# Redesigning a minibinder, round by round

The target is an MmcQ/YjbR family DNA-binding protein from Bacteroidales.

Target sequence: MNIEEFREYCLSMDGVTEKTPFGKFARRYDSILVFYILDHMFCFVDMDDFTSVTVKSTPEEIAEIRNRHLSVSNPLNQSLRHWIQLNLNGDIPDPEIYTLVQRAYTLVQSKYTPKKNP

Starting binder sequence: NSIEEMAKVIFKILKKILSEKKFNNFMEFYKEKKEEVESEGMLQEKIIFALMFLVGEQKDPKYKKILKKIIEVLEEDGDIDKLKELLKEAN

A model of the two together, with the target as the first chain:
Amino acid sequence: MNIEEFREYCLSMDGVTEKTPFGKFARRYDSILVFYILDHMFCFVDMDDFTSVTVKSTPEEIAEIRNRHLSVSNPLNQSLRHWIQLNLNGDIPDPEIYTLVQRAYTLVQSKYTPKKNP
Amino acid sequence: NSIEEMAKVIFKILKKILSEKKFNNFMEFYKEKKEEVESEGMLQEKIIFALMFLVGEQKDPKYKKILKKIIEVLEEDGDIDKLKELLKEAN
Repeated sequence: MNIEEFREYCLSMDGVTEKTPFGKFARRYDSILVFYILDHMFCFVDMDDFTSVTVKSTPEEIAEIRNRHLSVSNPLNQSLRHWIQLNLNGDIPDPEIYTLVQRAYTLVQSKYTPKKNP
Repeated sequence: NSIEEMAKVIFKILKKILSEKKFNNFMEFYKEKKEEVESEGMLQEKIIFALMFLVGEQKDPKYKKILKKIIEVLEEDGDIDKLKELLKEAN
């Protein structure tokens, strides 16, 4: 997949917005693109170096992903409880990357959507 | 421990670690995000995200380790006493 295909996928999900995260804080990171649902981050990428997709997850799911796949990293070399970097063009098929992005979207959306009674 | 209480300690740490220009830019970012977000959880997310990138650009191994530990405290338990210990390490 390329960055334009990936952006189109994320933006096709209901309520998704994208923006660069830092503005004046760090001009050198103007290539970082973050995807949001309900104003919460669920995914980010580097537009100028599109070699990975970093998604929000749970500690349990992250452990499962690491057990299934080698093409994963700690985002920015940091062990975070709720984020995992998925490296492209490795042992994770593109459809699974899209599935994990969808799971990140659903995780964040369900956490912050007000519940309605039936 | 609220994120705002913890942030005050984090500011003191960052003032010792970052150049004056980077620290002032971080403080402007924090103030902007504090006005934008509707919850402590959203503010914490913005702080952690900014810290992740500060770790990536930090070249001093001691300061890089301190920044990583701040993120760990915020993600695990939000224990302000651990942040205060990190402040002593930054001296």

All structures and outcomes here are computed predictions, and none has been tested by experiment.

## Round 1: E45I/F49Y

Both substitutions fall in the binder's helix 3. E45 hydrogen-bonds to target H40 and rests against M41, while binder F49 nestles among the target's P21, F22, V34, M41 and F44.

The prediction classes this mutant as strongly affinity-reducing, so the starting design remains the template, the best design so far. The variant has no reliable placement on the target. Losing a hydrogen bond or burying a hydroxyl could be costly, but the two effects cannot be separated.

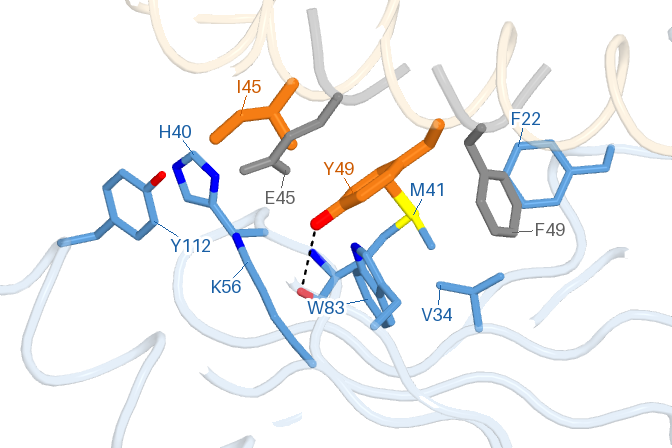
E45I/F49Y, with old side chains in gray, new ones in orange, and target residues including F22, H40 and M41 in blue. The close-ups each come from a single predicted structure, whose polar contacts are dashed; the description keeps to bonds found in a majority of the models.

## Round 2: I3E

Binder I3, in helix 1, has no consistent contact with the target.

The I3E form is predicted to perform on a par with the template and is not kept. The glutamate finds no steady partner either, probably because it lies away from the interface.

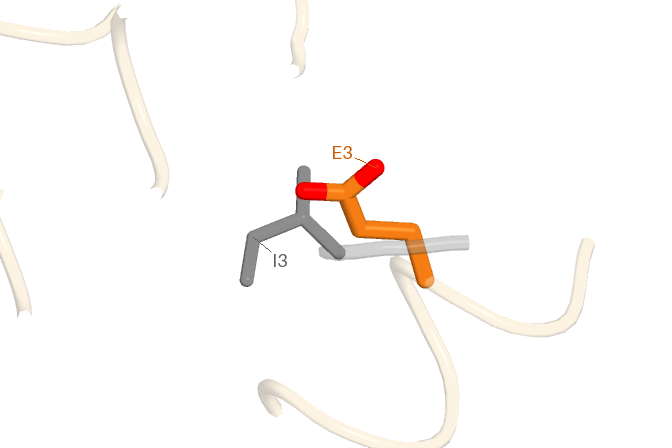
I3E, with the old binder overlaid on the new pose and no target residue near enough to draw.

## Round 3: L54W/E75Y

Binder L54, in helix 3, leans on target F25. Binder E75, in helix 4, grazes target R81 and H82.

This variant is expected to bind far less avidly than the template, which stays. Its position on the target is too uncertain to read contacts from, and either of the bulky new rings could be responsible.

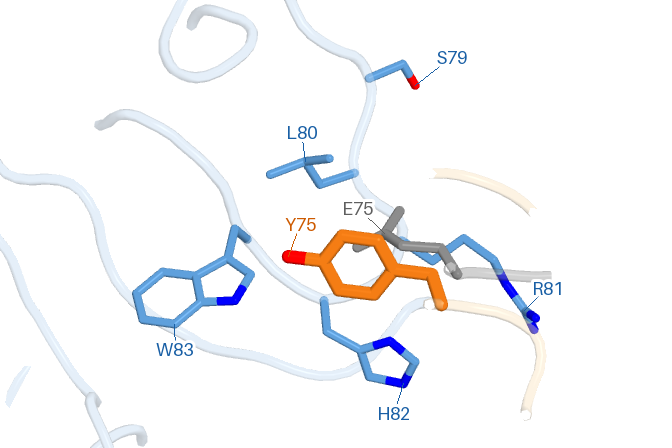
E75Y beside the target stretch from S79 to W83.

## Round 4: K22T

Binder K22, in helix 2, just brushes target F25.

The mutant is classed as affinity-neutral in the prediction, and the template keeps K22. Threonine brushes the same ring, and binder E57 gains a contact with target R28. So light a touch at position 22 probably contributes little.

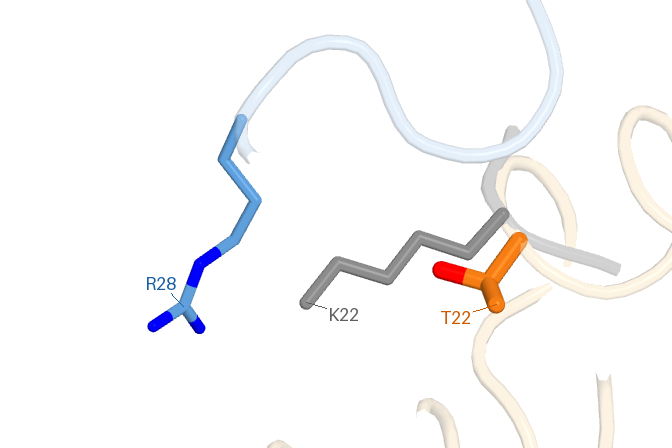
K22T with target R28.

## Round 5: M52E/F53Y

In helix 3, binder M52 lies against target F44 and L80 and makes a backbone hydrogen bond to Q78. Its neighbor F53 fits among the target's F22, Y29, I32 and L76.

Against the target, this form is predicted to perform far worse than the template and is dropped. No dependable bound arrangement emerges. Both substitutions bring polar groups to a largely hydrophobic surface, a plausible penalty that cannot be assigned to either alone.

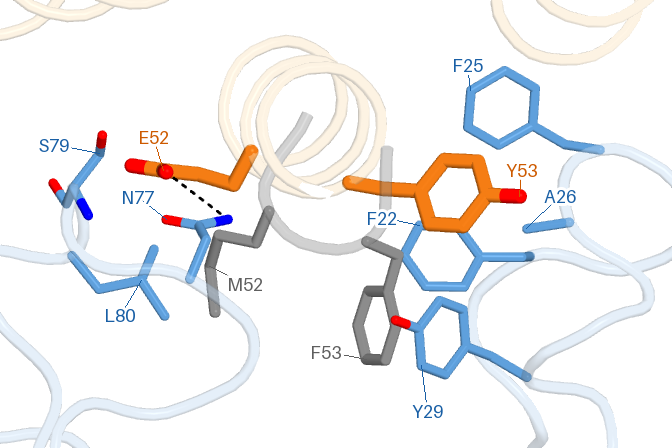
M52E/F53Y among target residues including F22, Y29, N77 and L80.

## Round 6: F53M/E75R

Methionine replaces binder F53, the ring touching target F22, Y29, I32 and L76. Arginine replaces binder E75, at the fringe of target R81 and H82.

The variant is expected to bind less avidly than the template and is set aside. Its contacts cannot be assigned with confidence. A flexible methionine may fill the ring's space poorly, or the arginine may be repelled by target R81.

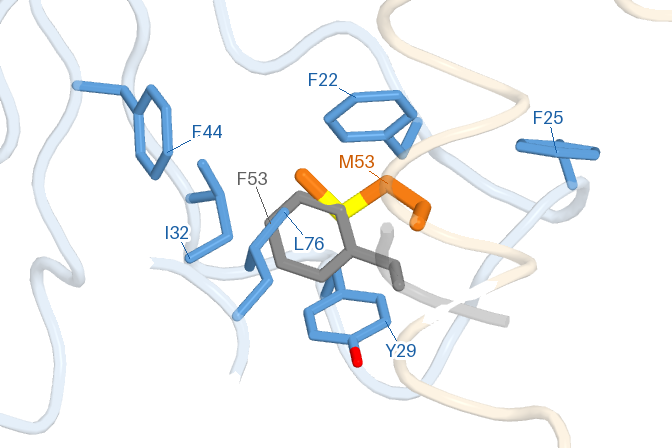
F53M with target F22, F25, Y29, I32, F44 and L76.

## Round 7: E75L/E76D

These adjacent glutamates in the binder's helix 4 both skim target R81, and E75 also skims H82.

The predicted classification is strongly affinity-reducing, and the template stands. The variant has no trustworthy pose, and the faint original contacts do not explain so large a loss.

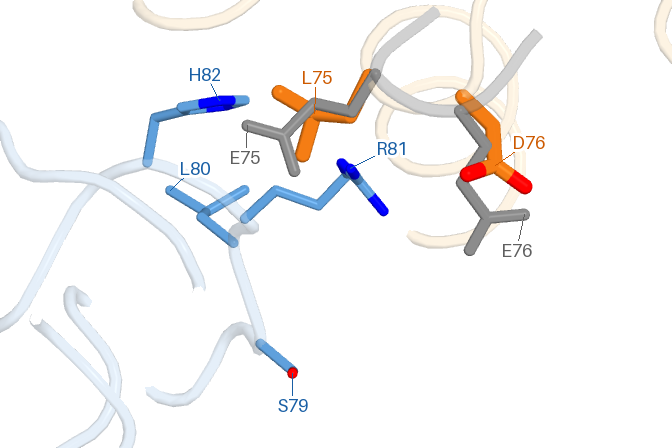
E75L/E76D laid onto the earlier design's pose, near target S79, L80, R81 and H82.

## Round 8: M52D/E57A

Binder M52 contacts target F44, L80 and Q78. Farther along helix 3, E57 rests on target Y29 and hydrogen-bonds to it.

This form is modelled as performing on a par with the template and is not adopted. The binder shifts: D52 hydrogen-bonds with target N77 and the backbone of S79 while still touching L80, and A57 has no steady partner. Binder F49 trades target P21 and V34 for L76. The new hydrogen bonds to the target's loop may offset the lost packing.

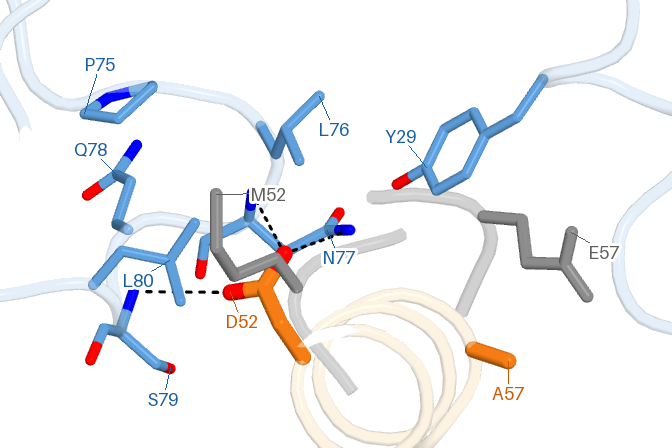
M52D/E57A with target Y29 and the stretch from P75 to L80.

## Round 9: M42Q

Binder M42, in helix 3, sits against target D39.

The M42Q variant is expected to bind about as well as the template, so methionine stays. Glutamine only grazes target L38, D39 and H40, which suggests that the methionine's packing is not essential.

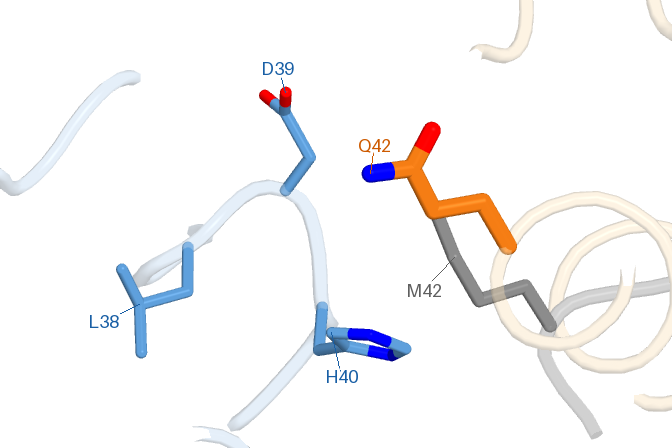
M42Q beside target L38, D39 and H40.

## Round 10: E76M

Binder E76 makes only glancing contact with target R81.

The mutant is computed to be affinity-neutral and is not retained. Methionine settles against R81, but packing on a flexible, charged loop residue may be worth little.

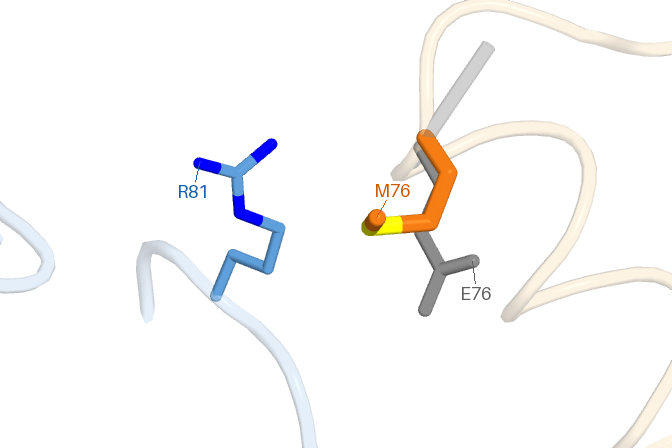
E76M with target R81.

## Round 11: F29Y/A50Y

Binder F29, in helix 2, touches target F22 and F25. The small A50, in helix 3, also touches F25.

Against the target, this form is predicted to perform far better than the template, and both tyrosines are carried forward. Binder Y29 keeps both ring contacts, while Y50 reaches target F22 and hydrogen-bonds to the backbone of F25.

The surroundings adjust too. Binder E28 and E32 now meet target F25 in place of F26 and L54, binder F53 gains target F44, and binder E36 loses its salt bridge to target K19. A tyrosine can offer this aromatic loop both a ring and a hydrogen bond, which may explain the gain, though neither substitution is tested alone.

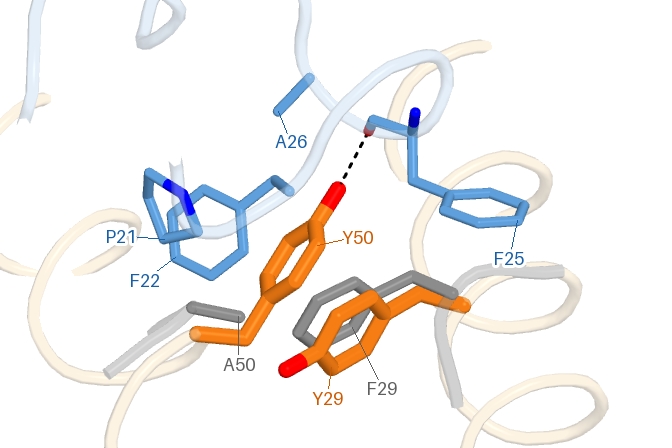
F29Y/A50Y with target P21, F22, F25 and A26.

## Round 12: E75D

In the new template, binder E75 still only brushes target R81 and H82. Aspartate keeps its charge but is one carbon shorter.

The E75D variant is predicted to bind less avidly than the template, so glutamate stays. D75 hydrogen-bonds to the backbone of target R81, but binder E76 loses its salt bridge to that arginine. Binder E45 also gives up packing against target M41 and gains a hydrogen bond to Y112. With charge unchanged, reach seems to matter here.

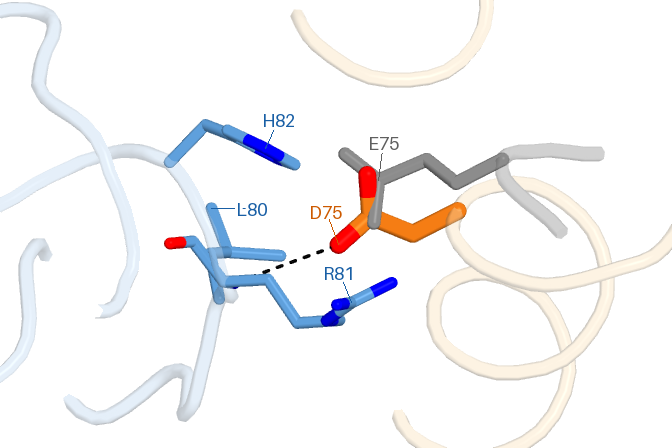
E75D near target L80, R81 and H82.

## Round 13: Y29F/F49L

Binder Y29, against target F22 and F25, reverts to phenylalanine. Leucine replaces binder F49 amid target P21, F22, V34, M41 and F44.

The prediction classes the pair as affinity-neutral, leaving the template unchanged. F29 holds both contacts, while L49 retains P21, F22 and M41. The binder shifts, and its Y50 loses the hydrogen bond to target F25. A new salt bridge from binder E32 to target K24 and a hydrogen bond from binder S39 to target D39 may compensate.

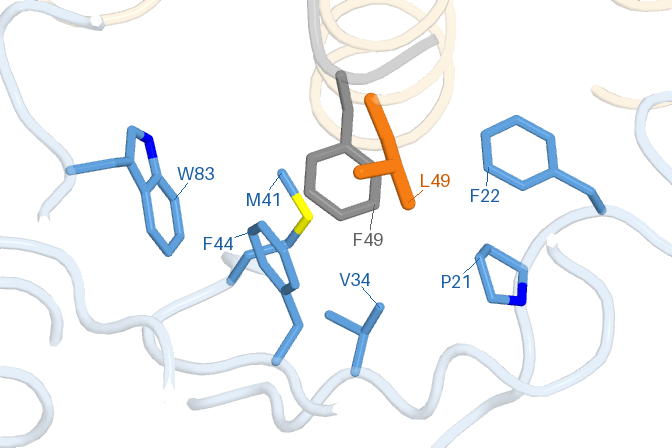
F49L among target P21, F22, V34, M41, F44 and W83.

## Round 14: F49R/Y50E

Two binder rings become charged side chains: F49, in the hydrophobic patch around target M41 and F44, and Y50, which engages target F22 and the backbone of F25.

This form is predicted to perform on a par with the template and is not taken up. In a shifted pose, R49 touches target M41 and makes a backbone hydrogen bond to target Y29, while E50 forms a salt bridge with target R28. Binder E28 also pairs with target K24. Polar contacts appear to make up for the lost aromatic packing.

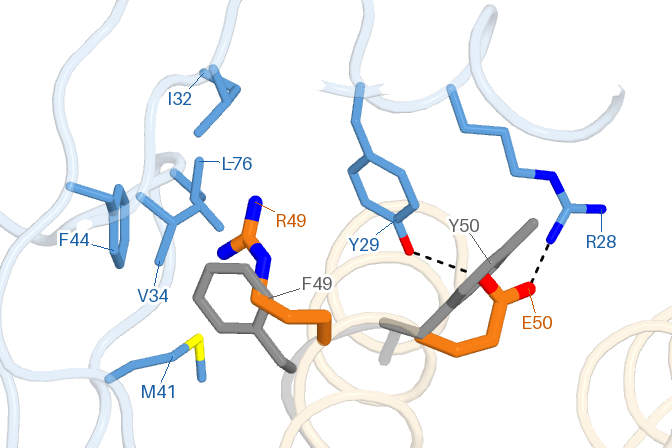
F49R/Y50E with target residues including R28, Y29, M41 and F44.

## Round 15: E32D

Binder E32 sits in a loop and rests against target F25.

The E32D variant is expected to bind more avidly than the template and takes its place. Aspartate touches the same ring, so the contacts do not explain the gain. The shorter side chain may simply lose less freedom on binding.

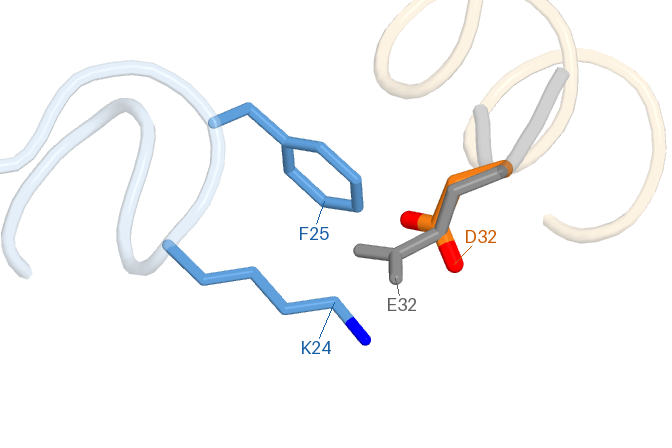
E32D beside target K24 and F25.

## Round 16: M42L/F49I

In this template, binder M42 touches target D39 and H40, and binder F49 contacts target P21, F22, V34, M41, F44 and W83.

The predicted classification is affinity-enhancing, and both substitutions join the template. L42 keeps D39, and I49 keeps P21, F22, M41 and F44. As the pose shifts, binder N25 hydrogen-bonds to the backbone of target F25, binder S39 hydrogen-bonds to target D39, and binder I48 meets target M41, while binder Y29 leaves target F22. The branched side chains may let helix 3 seat more favorably, though their separate roles are unknown.

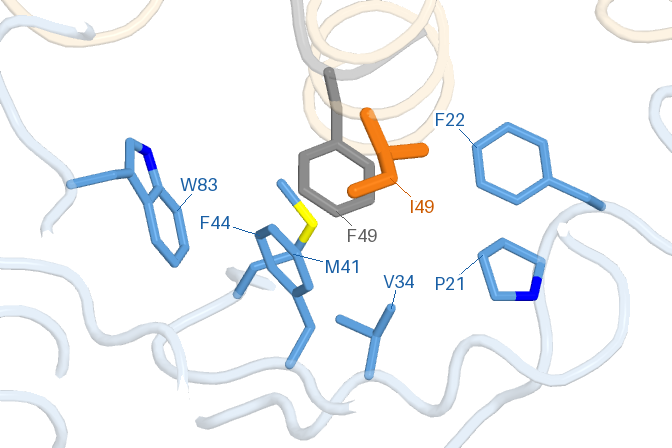
F49I among target P21, F22, V34, M41, F44 and W83.

## What this target wants

The best design carries F29Y/E32D/M42L/F49I/A50Y. It is predicted to bind far better than the starting design, and its interface is modelled with confidence.

Final sequence: NSIEEMAKVIFKILKKILSEKKFNNFMEYYKDKKEEVESEGLLQEKIIIYLMFLVGEQKDPKYKKILKKIIEVLEEDGDIDKLKELLKEAN

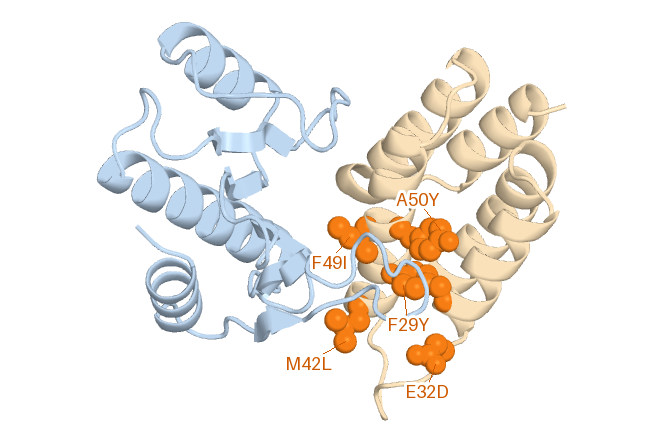
The final complex, with the target in pale blue, the binder in pale orange and the side chains that differ from the start as orange spheres.

The predictions favor a largely hydrophobic face on the binder's helix 3. I49 and F53 share target F22 and F44, I48 covers target M41, and M52 lies against target L80 and W83. Position 49 need not be aromatic, and does best as isoleucine paired with L42. At the edge, binder E45 hydrogen-bonds to target H40 and the backbone of M41.

Around the target's F22 and F25 loop, the predictions favor tyrosines together at binder positions 29 and 50, with a short aspartate at 32. On helix 4 they favor glutamate at 75, which ends up touching target K56 and H82 and hydrogen-bonding to W83. Every variant that replaces it fares worse, even with aspartate as the only change. Binder E76 ends up in a salt bridge with target R81, although the starting design tolerates methionine there.

The predictions also argue against E45I/F49Y, L54W/E75Y and both pairs that replace F53, without isolating the individual substitutions. Charges on the helix 3 face break even where the binder shifts and finds polar partners for them, but bring no predicted gain.